Student: Which surface of the target, a DNA cytosine methyltransferase from Actinomycetes, does this 64-residue minibinder cover?

Target: MARRTAPPRYRTETRVLDAADFGHAQHRRRWFLVATRDARVDLTPPAPTFVPATDVLDEHLGKRVTRRLYVADQIEAITDPDVPHLVTYRRHARPRRADQHRLATITAGGNHHAVATVTSDGTAWHRMLTNRECARAQGFDDEHVFVGKAAEVKRQIGNAVPTNIAAWLGTRVADALTTTTHWAA

Starting binder: MSKKEKFEDEVLKLFDENPDPDVLIAVLSEDDDDDVFFVALLTKDDTPYFRITFDDDGDVIISR

Tutor: It covers an exposed strand edge, around target Trp31 to Arg37, and neighboring helices. The binder's first strand pairs with that edge, and its helix lies alongside. All structures and binding effects here are computed, not measured. Each step edits the working design, the best binder so far.

Student: What about F7S, P19E and V36P? Binder Phe7 touches target Trp31, Pro19's backbone bonds to target Arg37, and Val36 meets target Asn159.

Tutor: The calculation strongly disfavors them. No reliable pose emerges, so the cause is unclear, though losing the aromatic ring against target Trp31 may contribute.

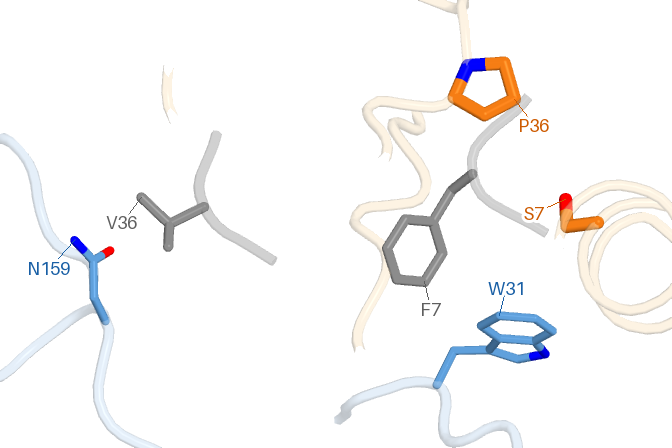
V36P and F7S are overlaid on the earlier pose near target Trp31 and Asn159, with old side chains gray, new ones orange and target residues blue. In every panel, a dashed line is a polar contact in that particular model; the description keeps to bonds found in a majority of the models.

Student: And K4R, D22R and V27I? Binder Lys4 touches target Trp31; on the pairing strand, Asp22 sits by target Asp38, and Val27 against target Arg30 and Phe32.

Tutor: Predicted affinity rises, and this becomes the working design. Binder Arg4 keeps its contact, while Ile27 and Phe38 reach target Val161. Relieving repulsion between the aspartates may help, as may the added packing.

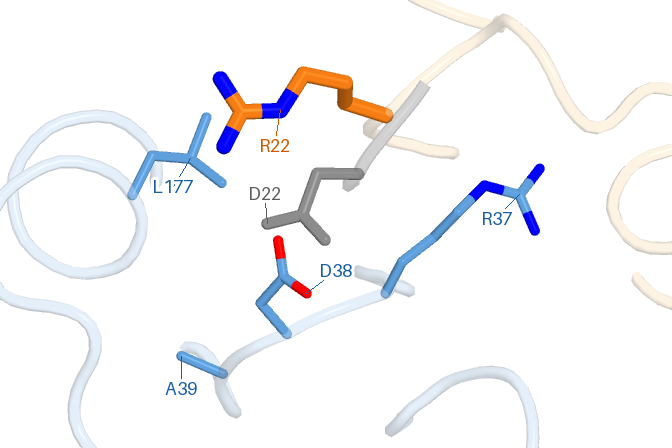
D22R is shown with target Arg37, Asp38 and Leu177.

Student: E30L and R51A? Binder loop residue Glu30 touches target Arg29, while binder Arg51 has no lasting contact.

Tutor: This is a better predicted binder, so both are kept. Binder Leu30 rests on target Val16 and Trp31, and Ala51 contacts nothing steadily, suggesting that the loop's hydrophobic packing helps.

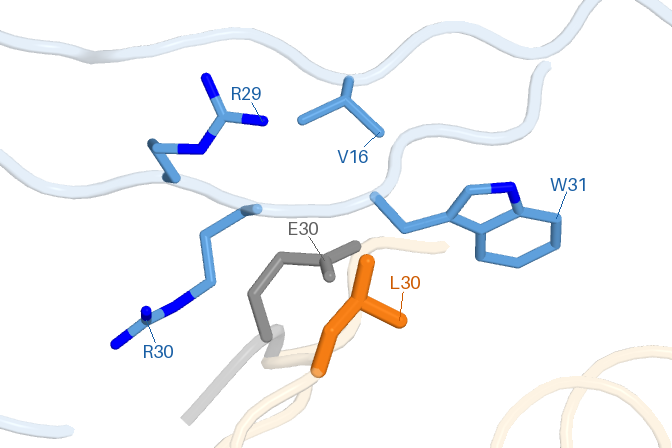
E30L is shown with target Val16, Arg29 and Trp31.

Student: R22N, I25L and F54L? Binder Arg22 pairs backbones with target Arg37, Ile25 touches target Leu169, and Phe54 lacks a steady partner.

Tutor: Predicted binding is much weaker. The binder shifts, its Asn22 disengages, and its Leu25 pairs with target Ala35. The strand may have slipped out of register.

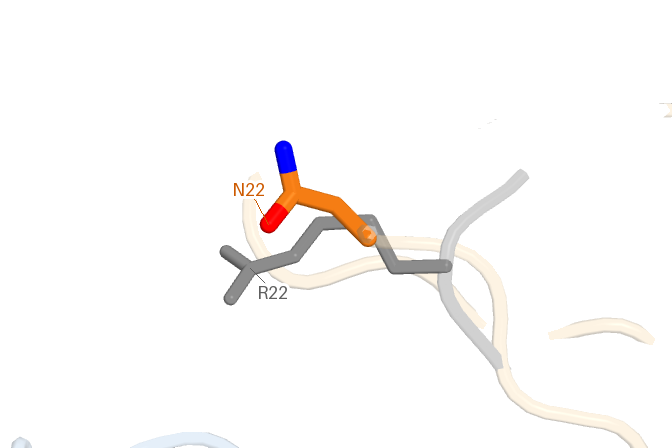
R22N is shown with the old binder overlaid on the new pose.

Student: What of D33T and L42F, where neither original residue steadily touches the target?

Tutor: The calculation disfavors the pair. Binder Thr33 grazes target Arg90 and Thr107, and Phe42 meets target Val173, while binder Leu24 leaves target Leu33. These contacts don't clearly explain the decline.

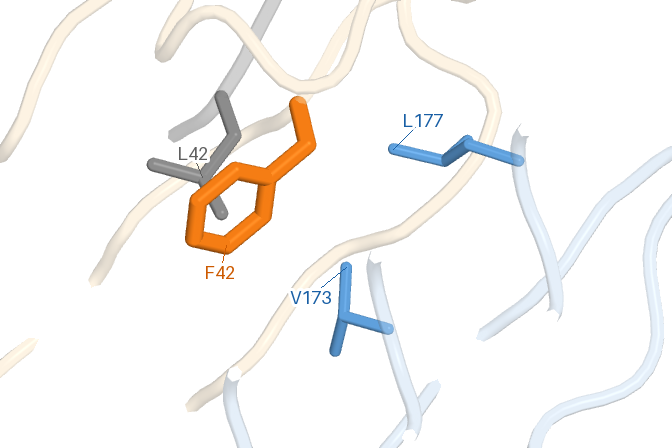
L42F is shown with target Val173 and Leu177.

Student: R22M and L28S? These ends of the binder strand pair backbones with target Arg37 and Trp31.

Tutor: Predicted affinity falls. Both pairings survive, and binder Met22 adds packing against target Arg37. Losing a positive charge or leucine's hydrophobic bulk could be responsible.

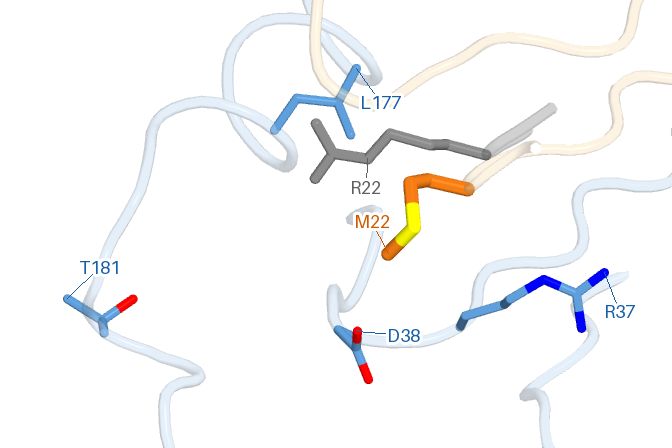
R22M is shown with target Arg37, Asp38 and Leu177.

Student: V23I and A26G? Binder Val23 nestles among target Thr36, Val173 and Leu177; binder Ala26 pairs with target Leu33.

Tutor: That makes a poorer predicted binder. Its Ile23 trades target Val173 for Val41. Binder Gly26 still pairs, but glycine's flexibility may loosen the strand.

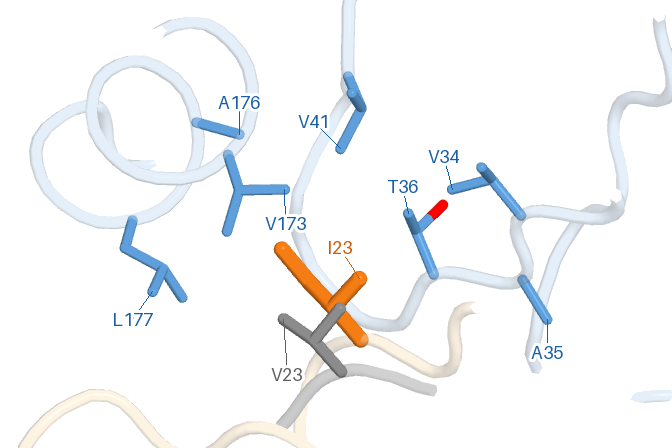
V23I is shown with target Thr36, Val41, Val173 and Leu177.

Student: P21K and R22E? Both original residues bond through their backbones to target Arg37.

Tutor: Predicted binding weakens. Binder Glu22 adds hydrogen bonds but returns a negative charge beside target Asp38, which may outweigh them.

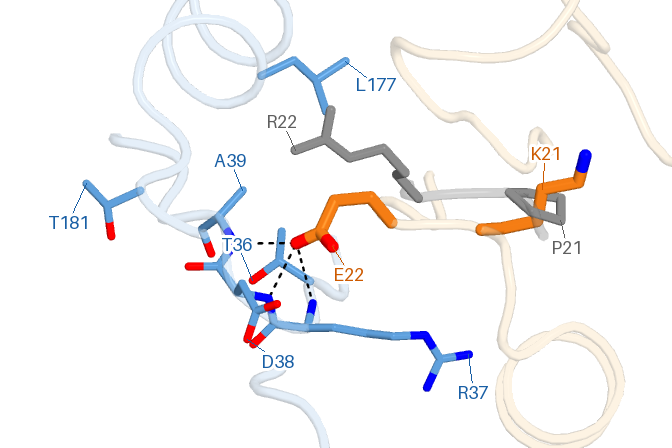
R22E and P21K are shown with target Arg37, Asp38 and Ala39.

Student: How about P21T and S29D? Binder Pro21 bonds to target Arg37, and binder Ser29 touches target Arg30.

Tutor: Predicted affinity is about level, so the working design stands. Binder Asp29 forms salt bridges with target Arg28 and Arg30, and Thr21 adds a bond to target Arg37. Binder Asp34 loses its own bridge to target Arg30, however, so gains and losses may cancel.

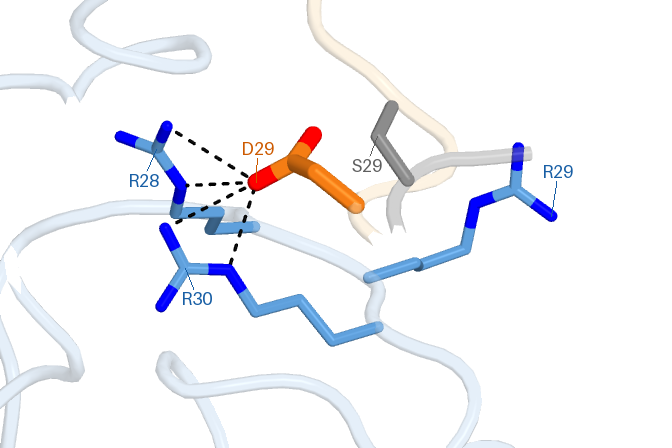
S29D is shown with target Arg28 and Arg30.

Student: P19E and I27N? Binder Pro19 bonds to target Arg37, and Ile27 lies against target Arg30, Phe32 and Val161.

Tutor: This step is disfavored by the calculation. Binder Glu19 disengages, and Asn27 retains only target Phe32. A polar amide probably suits that largely hydrophobic patch poorly, though the loop also loses bonds to target Arg37.

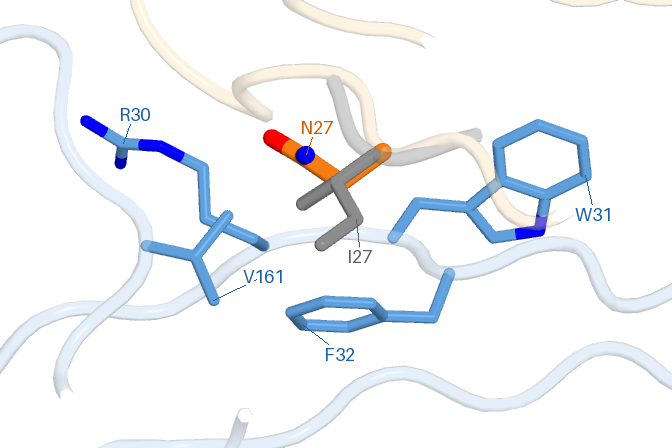
I27N is shown with target Arg30, Phe32 and Val161.

Student: A26V and I27V? Binder Ala26 pairs with target Leu33, and Ile27 covers that same patch.

Tutor: Predicted affinity falls sharply. Binder Val27 keeps the same partners and Val26 presses on target Leu33, but binder Phe7 leaves target Trp31. Extra bulk at position 26 may displace the binder's helix.

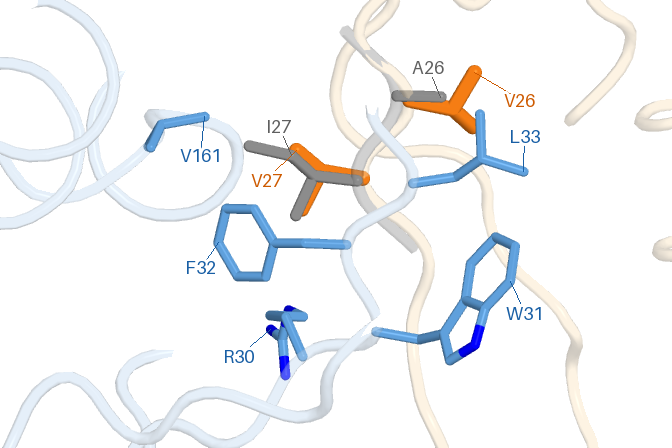
I27V and A26V are shown with target Phe32, Leu33 and Val161.

Student: F15E and L24W? Phe15, on the binder helix, touches target Tyr10, Ala35, Thr36 and Arg37; binder Leu24 touches target Leu33 and Ala35.

Tutor: The result is a far poorer predicted binder. Its Glu15 has no stable contact, Trp24 keeps only backbone pairing, and the helix leaves target Trp31 as the pose moves. Both charge and bulk could disrupt this hydrophobic cluster.

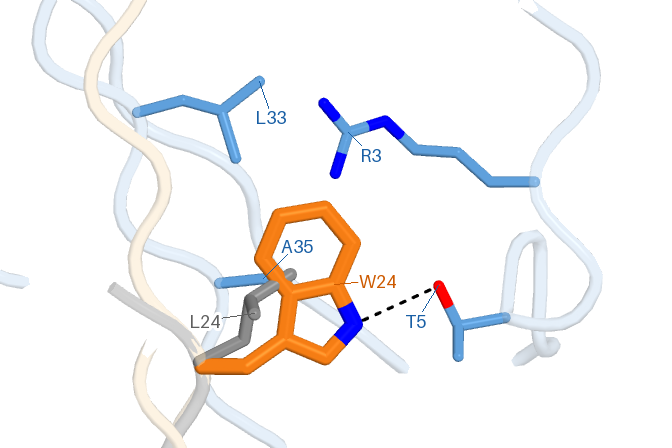
L24W is shown with target Leu33 and Ala35.

Student: I25V and V36Q? Binder Ile25 touches target Leu169, while Val36 skims target Arg30, Gly158 and Asn159.

Tutor: Predicted binding hardly changes, and neither is kept. Binder Gln36 hydrogen-bonds to all three neighbors, perhaps offsetting the looser packing of the shorter Val25.

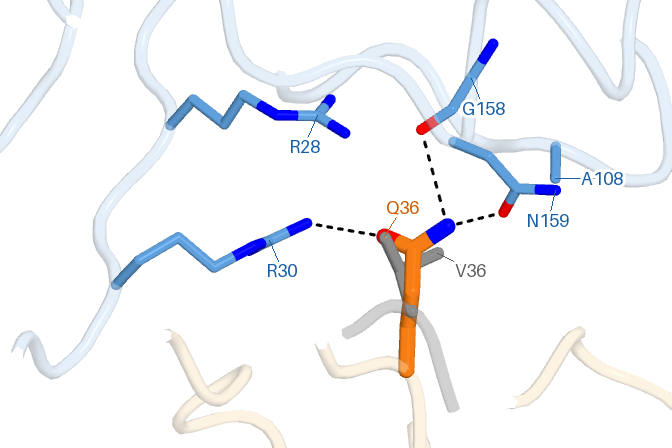
V36Q is shown with target Arg30, Gly158 and Asn159.

Student: F15L, A26L and V36L? The original residues lie by target Tyr10, Leu33 and Asn159, respectively.

Tutor: These are heavily disfavored by the calculation. The pose changes: binder Leu15 disengages, Leu26 still pairs, Leu36 makes only glancing contact, and the helix leaves target Trp31. Losing the ring or crowding position 26 may be the cause.

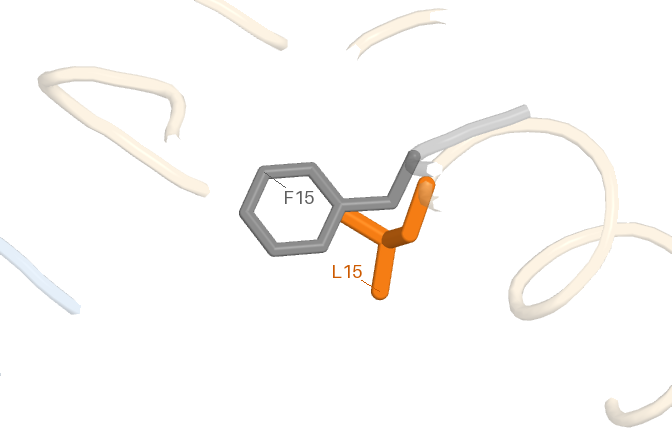
F15L is shown with the old binder overlaid on the new pose.

Student: L12M and A26P? Binder Leu12 touches target Tyr10 and Leu33, and Ala26 pairs with the latter.

Tutor: Predicted affinity drops steeply, leaving no dependable pose. Proline lacks the backbone NH used in strand pairing, making it the likelier cause.

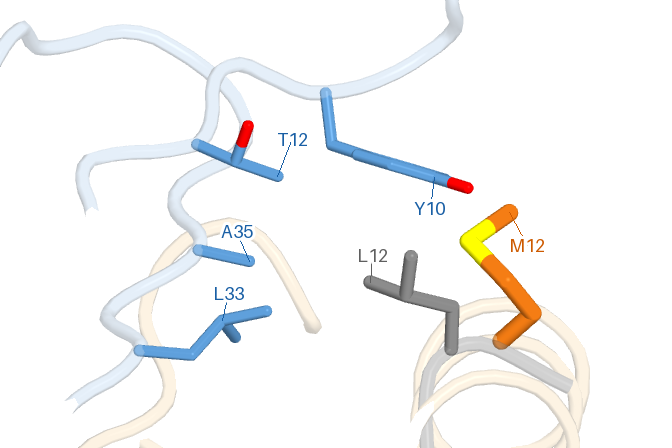
L12M is overlaid on the earlier pose near target Tyr10, Thr12 and Leu33.

Student: I27V, L28V and L30R? Binder Ile27 reaches target Val161, Leu28 pairs with target Trp31, and Leu30 covers target Val16 and Trp31.

Tutor: Much weaker binding is predicted. The binder shifts, its Val27 loses target Val161, and its Arg30 and Phe7 lose target Trp31, although binder Val28 touches that ring. Reduced hydrophobic packing is a plausible reason.

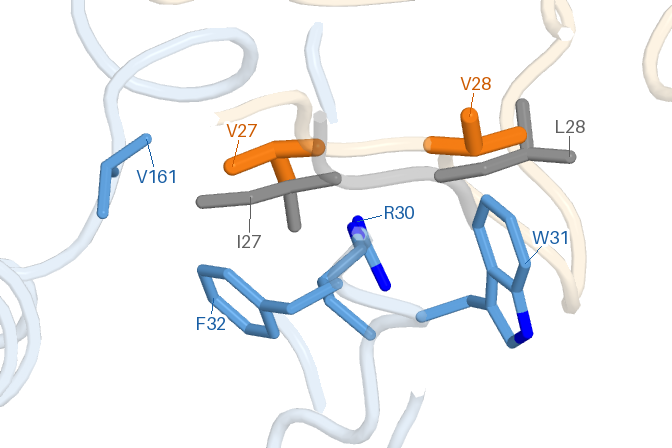
I27V and L28V are shown with target Trp31, Phe32 and Val161.

Student: P21E and R22T, at the two backbone contacts with target Arg37?

Tutor: The calculation is roughly indifferent, so the working design stays. Both bonds persist, suggesting that neither original side chain is essential.

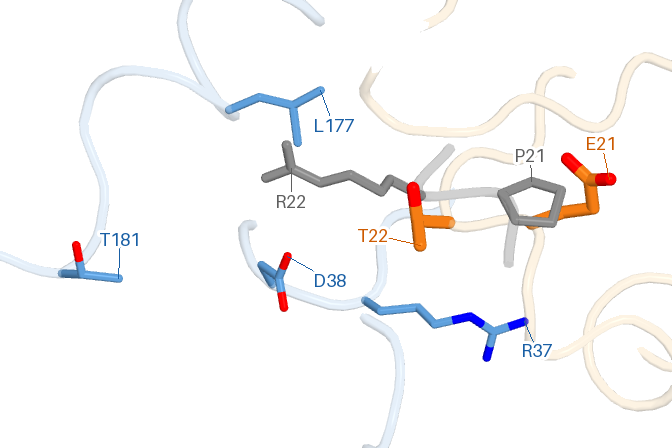
R22T and P21E are shown with target Arg37 and Asp38.

Student: V36Y and L42F? Binder Val36 only brushes target Arg30, Gly158 and Asn159, and Leu42 has no steady partner.

Tutor: Predicted binding is stronger, and both are kept. Binder Tyr36 lies against target Arg30 and Asn159, and Phe42 against target Val173. Since L42F was disfavored alongside D33T, tyrosine's broad ring may supply the gain, though neither edit appears alone.

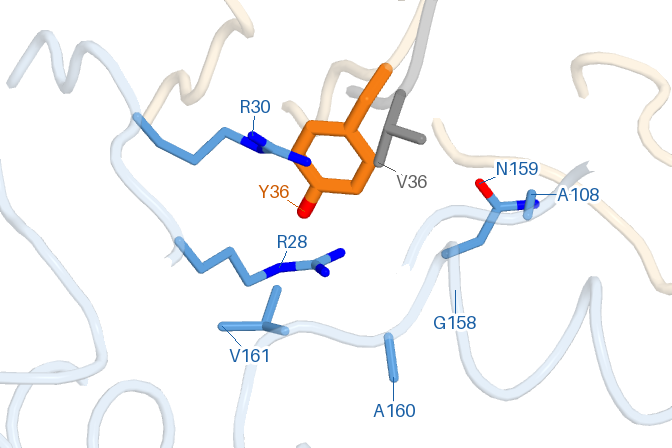
V36Y is shown with target Arg30 and Asn159.

Student: Which design is best overall?

Tutor: The one carrying K4R, D22R, V27I, E30L, V36Y, L42F and R51A, a far better predicted binder than the start.

Final binder: MSKREKFEDEVLKLFDENPDPRVLIAILSLDDDDDYFFVALFTKDDTPYFAITFDDDGDVIISR

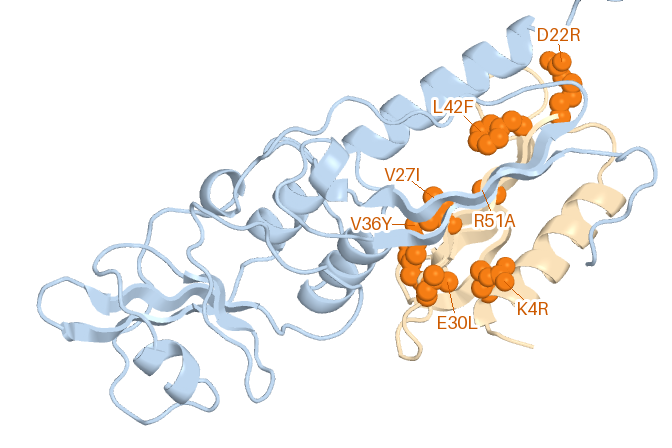
The final complex shows the target in pale blue, the binder in pale orange and the side chains changed from the start as orange spheres.

Student: So what does this target want?

Tutor: The predictions favor a binder strand, positions 22 to 28, paired with the target's edge and flanked by hydrophobic packing. On one face, binder Val23, Ile25 and Ile27 cover target Phe32, Leu169, Val173 and Leu177. On the other, binder Phe7 and Leu30 meet target Trp31, and binder Phe15 sits by target Tyr10. They also favor a small alanine at binder position 26 and, together, aromatic rings at 36 and 42.

Because edits come in groups, individual lessons are inferences. The predictions argue against an acid at binder position 22, glycine, proline or bulk at 26, a shorter or polar residue at 27, and removing the rings at 7 or 15. Extra hydrogen bonds and salt bridges do not reliably raise predicted affinity.